Substitutions in a helical minibinder against a putative nickel-responsive regulator

The starting design is a 77-residue helical minibinder that has no well-defined position on its target, a putative bacterial nickel-responsive regulator. All structures and effects described here are computed, and none has been confirmed by experiment.

Target sequence: MIKRKSVSVSLEEDLFTAFERYVKEKNYKTRSKAIADIIRNEIAKKEILKGNDVIGIISLIYNHHKRELTDTITDIQHHHHKLILSSLHIHLDKDNCLEVIITRGDGSEIQKLKDTIKSTKGVLHCSLNTMPGKIF

Starting binder sequence: DDQVKKNAEQLVKIIEKLIKAAKKTSDPVEKRQYRESAEQLNSILVEVLKSHKDDDDIKEFRKIAPKLKAKIKKLSQ

A model of the two together, with the target as the first chain:
């Protein structure tokens, strides 16, 4: 028999609505299974970051009309150039850009790069996906 | 132009390796992580293609992206 523990959570209404859409779009039979998968994936990402040969995909959105912000993001990437394999710059609309930064190296350095970008004023969204470098 | 093509090529290579890894792994957590990463990257590839619709250097990827999407969808079955 699989041992199970129960937990109750309260979510903001708009977050709960978004979660219900996620459950439906992913065809989960239960909310519990969806939550468990989200938790397992987040834990797996953290374990991969402990490694010294990691592929990281950093995705961020920012307002490209702010020249200082564009220069700051460029400067950050120059300081971490050894980690960066590629950068993609995509105009989402007249105001916002998506930048995708593909990195390879030590997981702690990739996390530090992502945290530096995320803490930059004007960055709207910043996410990091990780995977082992061995698949290359 | 050359950078955009290099980025598209790199995206395709990574997506294909993720699909292959997802097919090979017996760990359902790894399989899901590889599949979701492939899905995200293929969506980015599609956005690159839309943003550069007049770039002949990347037109070959317009045929590749839908094929990758179909392969990724099969991983969730």
């Amino acid at each position: 028999m699989i041992k199970r523990k129960s937990v109750s959570v309260s979510l903001e209404e708009d977050l709960f609505t978004a979660f219900e859409r996620y459950v439906k779009e992913k065809n989960y039979k239960t909310r519990s299974k969806a939550i468990a998968d989200i938790i397992r994936n987040e834990i797996a990402k953290k374990e991969i970051l402990k490694g010294n040969d990691v592929i990281g995909i950093i995705s961020l959105i920012y307002n490209h009309h702010k020249r200082e912000l564009t220069d700051t993001i460029t400067d950050i990437q120059h300081h971490h150039h050894k980690l960066i394999l590629s950068s993609l710059h995509i105009h989402l609309d007249k105001d916002n850009c998506l930048e995708v930064i593909i990195t390879r190296g030590d997981g702690s350095e990739i996390q530090k790069l992502k945290d530096t970008i995320k803490s930059t004023k004007g960055v709207l969204h910043c996410s990091l996906n990780t995977m082992p470098g061995k698949i290359f | 132009d050359d950078q955009v093509k290099k980025n598209a090529e790199q995206l395709v290579k990574i997506i294909e390796k993720l699909i292959k890894a997802a097919k090979k792994t017996s760990d359902p957590v790894e399989k899901r992580q590889y599949r979701e990463s492939a899905e995200q990257l293929n969506s980015i590839l599609v956005e690159v293609l839309k943003s550069h619709k007049d770039d002949d250097d990347i037109k070959e990827f317009r045929k590749i992206a839908p094929k990758l999407k179909a392969k990724i969808k099969k991983l969730s079955q």

Each variant is made from, and compared with, the current lead, the best design up to that point. Substitutions are always in the binder.

The first variant combines p.Asn7Gln in helix 1 with p.Gln33Glu in helix 2, and it ranks about the same as the start. One change lengthens an amide side chain and the other adds a negative charge. The binder still cannot be placed reliably, so neither is kept.

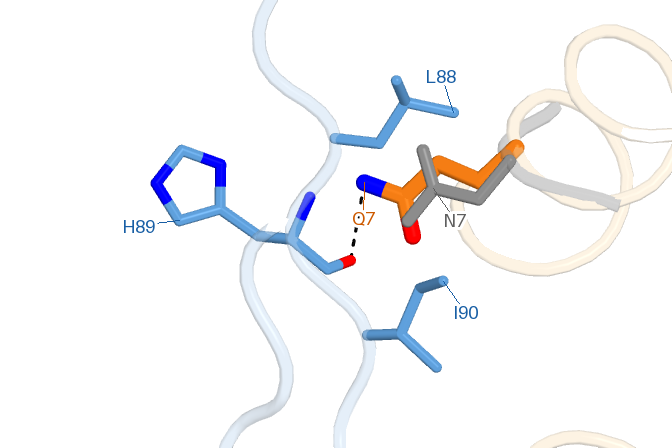
The p.Asn7Gln site with target Leu88, His89 and Ile90, the old binder laid onto the new pose; in close-ups the old side chain is gray, the new one orange and target residues blue. Each close-up shows one of several predicted models, with close polar atoms joined by dashes; the text goes by what most predictions agree on, which may be fewer bonds.

With p.Arg32Glu and p.Ser51Asn, both in helix 2, predicted binding is essentially unchanged. Reversing one charge and enlarging a small polar residue leave the placement uncertain, and the start remains the lead.

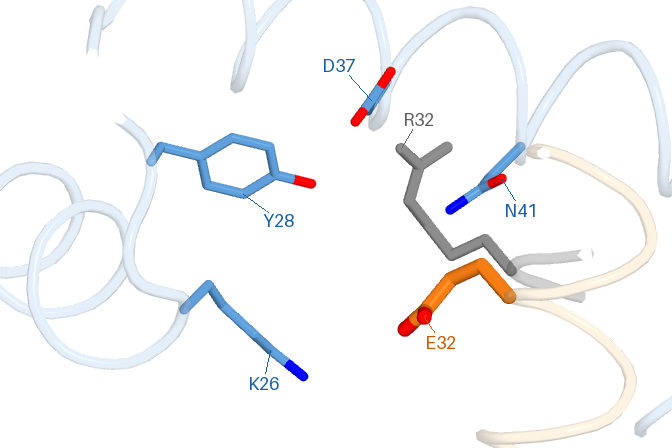
The p.Arg32Glu site with target Lys26, Tyr28, Asp37 and Asn41.

The helix 2 substitution p.Val29Phe also makes no appreciable difference to the ranking. An aromatic ring offers more nonpolar surface than valine, but no dependable binding arrangement emerges, and it is dropped.

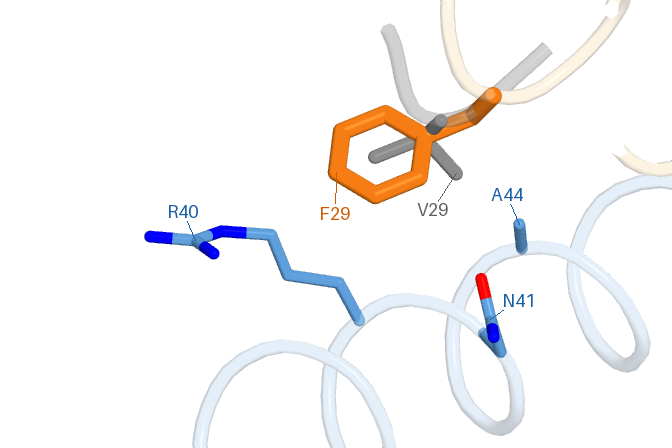
The p.Val29Phe site with target Arg40, Asn41 and Ala44.

A variant carrying p.Asn7Asp ranks level with the start and is set aside. The acid has nearly the shape of the amide it replaces, and the binder's position stays unresolved.

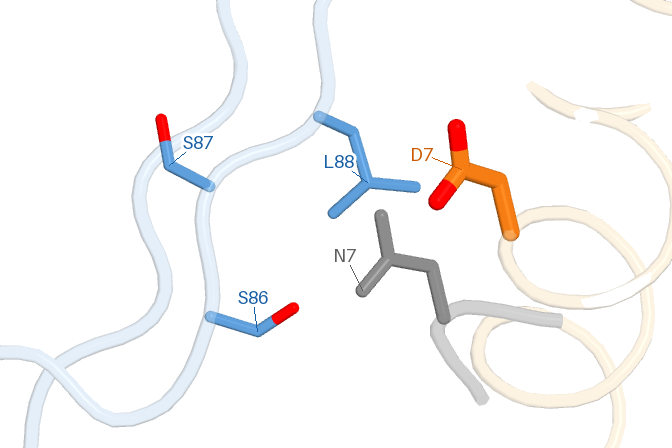
The p.Asn7Asp site with target Ser86, Ser87 and Leu88.

The substitution p.Gln33Met is predicted to strengthen binding greatly. The binder now takes up a defined position, with Met33 lying against Lys45, Ile48 and Leu49 of a target helix and against Met131 and Pro132 at the end of a target strand. These side chains, including the hydrocarbon stem of the lysine, form a largely nonpolar patch. Methionine probably suits it because it is flexible like glutamine but has no amide to strip of water, which would also explain why glutamate did not help. This variant becomes the current lead.

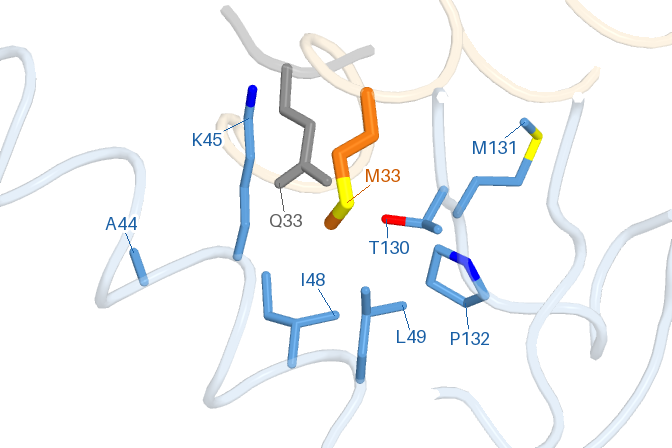
The p.Gln33Met site with target Ala44, Lys45, Ile48, Leu49, Thr130, Met131 and Pro132.

Pairing p.Leu18Tyr in helix 1 with p.Tyr34Phe in helix 2 gives a variant that ranks worse. In the lead, Leu18 touches target Met131 and Phe136, while Tyr34 rests on Met131, Pro132 and Ile135 and hydrogen-bonds to the Pro132 backbone. Phe34, lacking the hydroxyl, loses that bond and the Met131 contact. Tyr18 takes over the bond and trades Phe136 for Ile135, and the binder shifts, with its Asn7 leaving target His89 and Ile90. The shift may be what costs, but the two substitutions cannot be judged separately, and neither is kept.

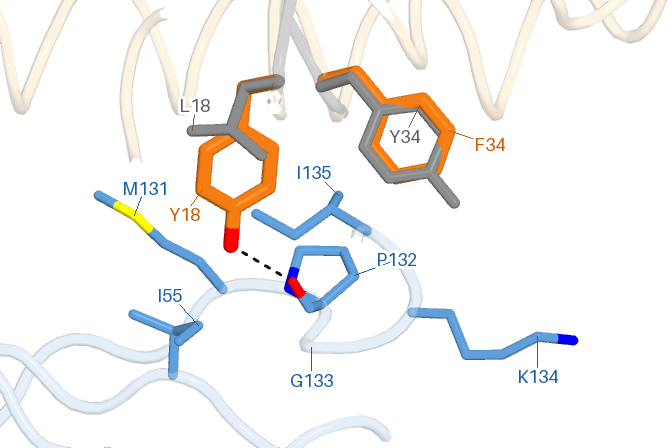
The p.Leu18Tyr and p.Tyr34Phe sites with target Ile55 and Met131 through Ile135, the old binder laid onto the new pose.

Predicted binding is weaker with p.Asn7Met and p.Ile14Leu, both in helix 1. Met7 still lies along target Leu88 and Ile90 and touches His89, but it cannot make asparagine's hydrogen bond to the His89 backbone. Ile14 sat against target Ile102 and Phe136, whereas the differently branched Leu14 only grazes Ile102. Binder Tyr34 also loses its hydrogen bond. Either substitution could be responsible, and the lead stands.

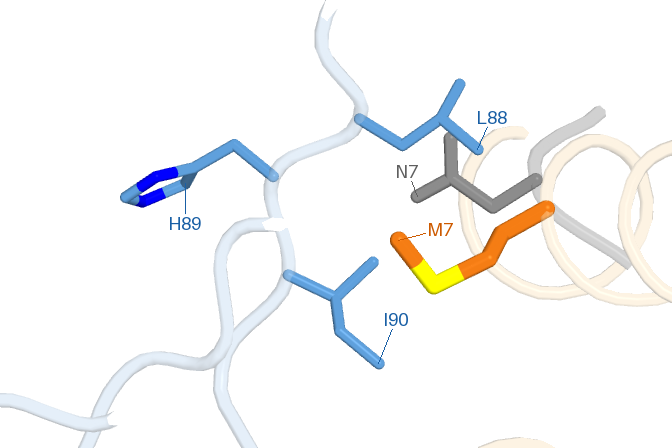
The p.Asn7Met site with target Leu88, His89 and Ile90.

The variant with p.Glu36Arg in helix 2 ranks far worse. Glu36 forms a salt bridge with target Lys45. Arg36 instead touches target Asn41 and brings a positive charge close to that lysine, so attraction probably turns into repulsion. A new salt bridge from binder Glu39 to target Lys26 evidently does not compensate, and Glu36 is retained.

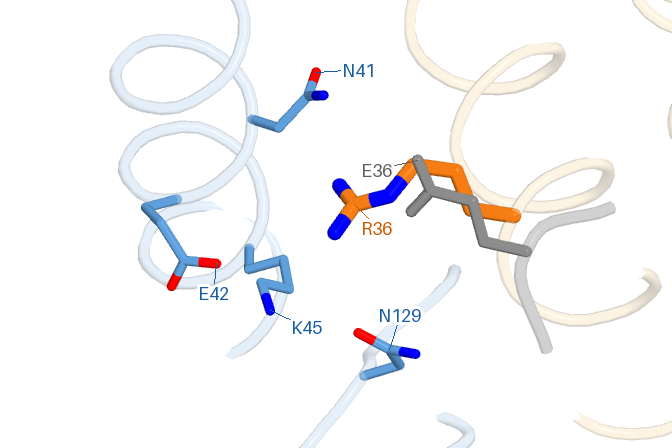
The p.Glu36Arg site with target Asn41, Glu42, Lys45 and Asn129.

Introducing p.Gln40Glu in helix 2 is predicted to weaken binding sharply. Gln40 hydrogen-bonds to Ser59, Ser127 and Asn129 on the target's strands. Glu40 keeps the latter two bonds but loses Ser59, and binder Val29 and Glu30 come away from target Ile48. An amide can both donate and accept hydrogen bonds, whereas a carboxylate only accepts, which may fit poorly in this lead's arrangement. The glutamine stays.

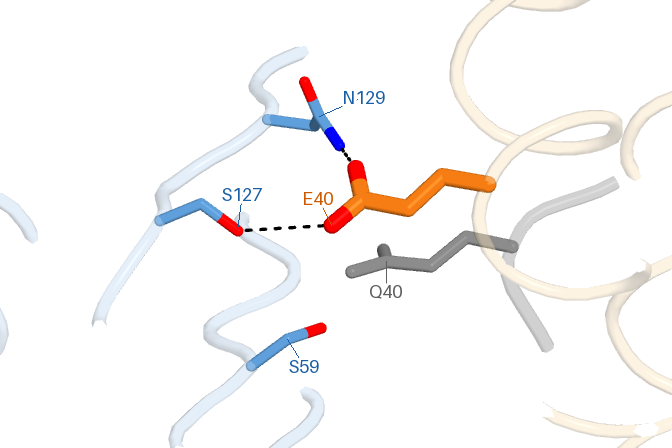
The p.Gln40Glu site with target Ser59, Ser127 and Asn129.

A variant with p.Ile14Ser and p.Met33Gln ranks far below the lead and is discarded. Both changes make a nonpolar contact residue polar, and the binder no longer has a definite position. Restoring the starting Gln33 could account for this alone, so the result says little about Ser14.

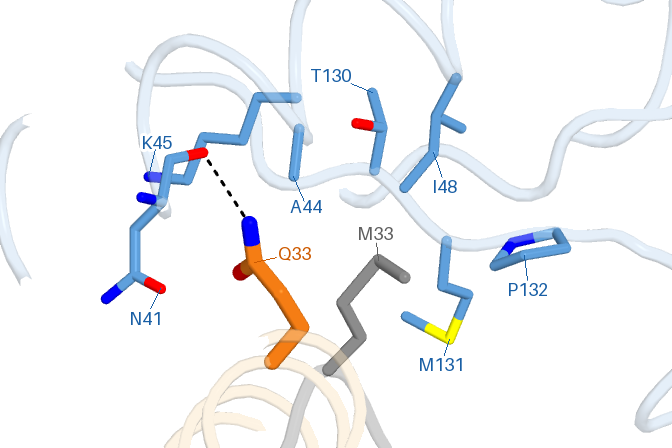
The p.Met33Gln site with target Asn41, Ala44, Lys45, Ile48, Thr130, Met131 and Pro132.

Together, p.Tyr34Leu and p.Glu36Gln make predicted binding much weaker. They remove the ring and hydroxyl that engage target Pro132 and the charge that pairs with target Lys45. The placement becomes uncertain even with Met33 present, suggesting that methionine needs support from its neighbors. The share of each change is unknown, and both are dropped.

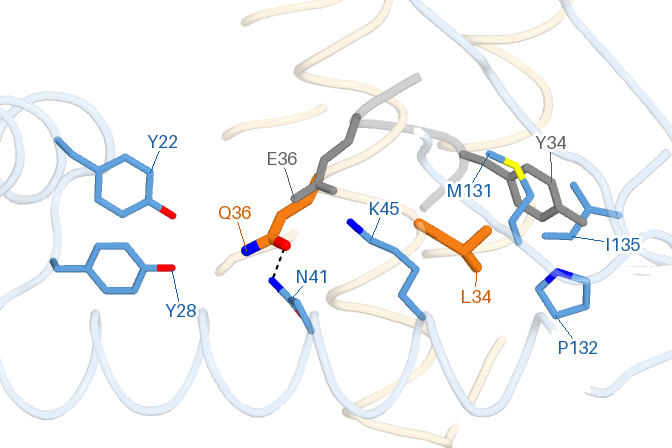
The p.Tyr34Leu and p.Glu36Gln sites with target Tyr22, Tyr28, Asn41, Lys45, Met131, Pro132 and Ile135.

On its own, p.Tyr34Glu ranks far worse than the lead. Glu34 reaches only target Ile135, giving up Met131, Pro132 and the backbone hydrogen bond. A charged side chain is likely a poor match for this nonpolar surface. Every replacement tried here loses ground and lacks tyrosine's combination of ring and hydroxyl, so Tyr34 stays.

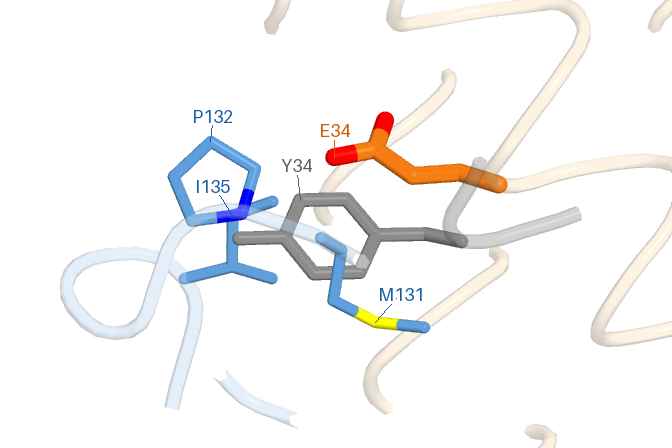
The p.Tyr34Glu site with target Met131, Pro132 and Ile135.

The p.Ile14Thr variant is predicted to bind much more weakly. Threonine keeps isoleucine's branching but is smaller and partly polar, and it touches target Ile102 without reaching Phe136. Binder Asn7, Gln10 and Leu18 lose contacts as well. Isoleucine's size and shape seem to help seat helix 1, consistent with the leucine and serine variants, and it is retained.

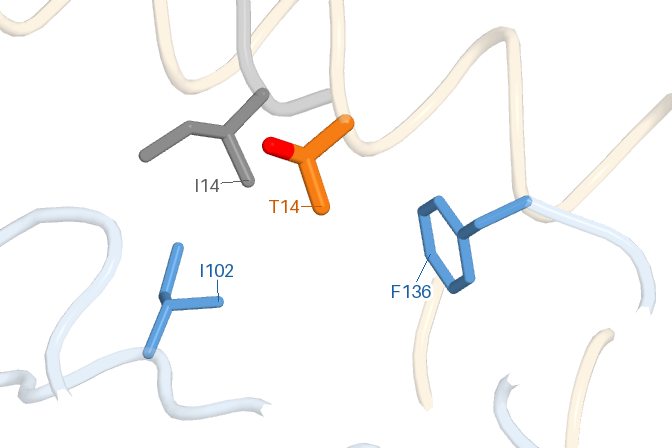
The p.Ile14Thr site with target Ile102 and Phe136.

Combining p.Ser37Gly and p.Ile44Asp in helix 2 is predicted to strengthen binding. Ser37 rested on target Met131, while Gly37 only brushes Ile57, Asn129 and Met131. Ile44 lay on target Leu98 and Val100; Asp44 keeps Leu98 and adds a hydrogen bond to Ser59. Binder Gln40 now touches target Ile57 and bonds to its backbone, and binder Glu47 reaches target Leu92, although Ile14 loses Phe136 and Leu18 loses Met131. Glycine may let the helix settle closer while aspartate supplies a polar partner, but neither is tested alone. Both are carried forward in the new lead.

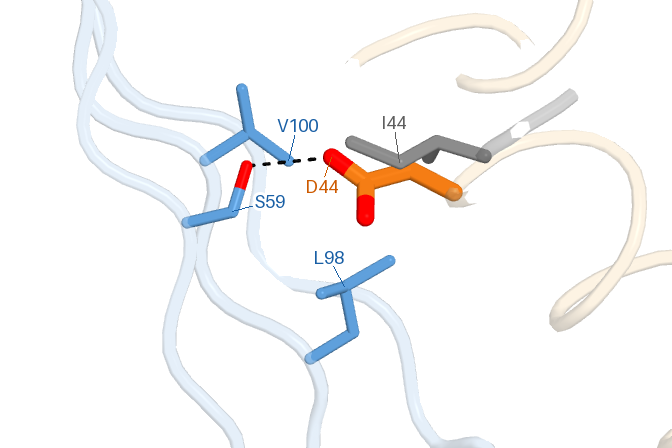
The p.Ile44Asp site with target Ser59, Leu98 and Val100.

Made in this lead, p.Gln40Glu leaves predicted binding about the same. Glu40 gives up the contacts with target Ile57 and Asn129, touches Ser59 without bonding to it, and hydrogen-bonds to His125 and Ser127. The new His125 bond, or Asp44's pairing with Ser59, may offset the losses, though the contacts do not settle this. A substitution that was costly before is thus neutral in a different setting. With no gain, Gln40 stays.

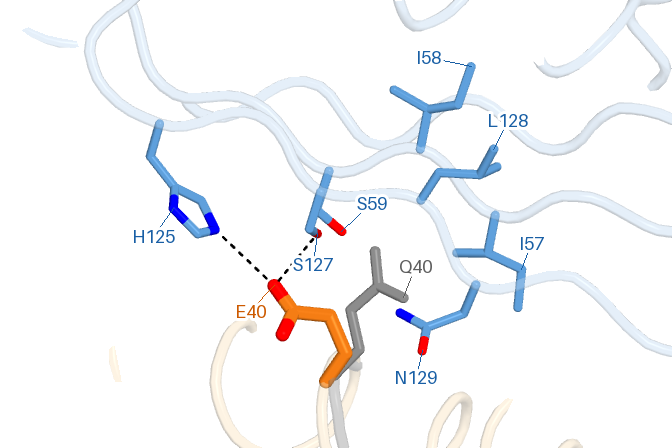
The p.Gln40Glu site with target Ile57, Ile58, Ser59, His125, Ser127, Leu128 and Asn129.

With p.Ser51Ala in helix 2, the ranking scarcely moves. Alanine touches target Leu92 just as serine does, although binder Glu47 loses its contact there. The hydroxyl appears dispensable, and the lead is unchanged.

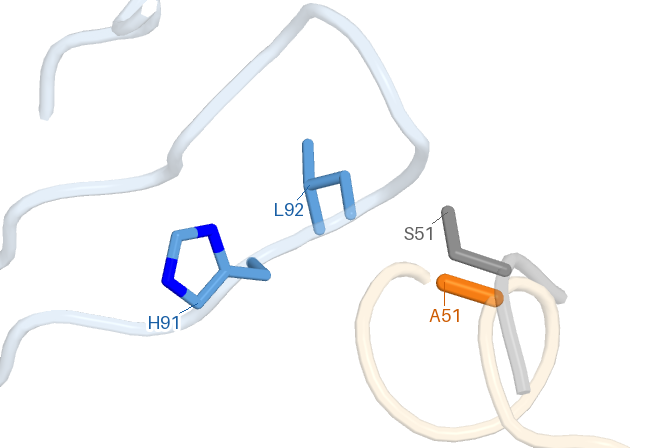
The p.Ser51Ala site with target His91 and Leu92.

The best design overall carries p.Gln33Met, p.Ser37Gly and p.Ile44Asp. It ranks far better than the start and has a confidently predicted interface.

Final binder sequence: DDQVKKNAEQLVKIIEKLIKAAKKTSDPVEKRMYREGAEQLNSDLVEVLKSHKDDDDIKEFRKIAPKLKAKIKKLSQ

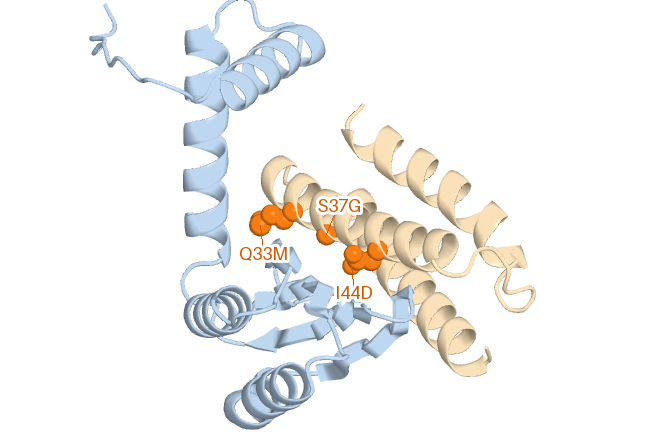
The final complex, with the target pale blue, the binder pale orange and side chains that differ from the start as orange spheres.

Against this target, the predictions favor a nonpolar anchor on helix 2 with well-matched neighbors. Binder position 33 calls for methionine on the patch formed by target Lys45, Ile48, Leu49, Met131 and Pro132. Position 34 favors tyrosine, which both covers Pro132 and bonds to its backbone, and position 36 favors an acid facing Lys45. On helix 1, isoleucine is preferred at 14, against target Ile102. Asn7 bonds to the target His89 backbone, though its separate value is not established.

Over the target's strands, the predictions favor Gly37 and Asp44 as a pair, with a hydrogen-bonding side chain at 40, where glutamine is safer than glutamate. Position 51 accepts serine or alanine. They disfavor glutamine or glutamate at 33, an acid at 34, a positive charge at 36 and a smaller, polar residue at 14.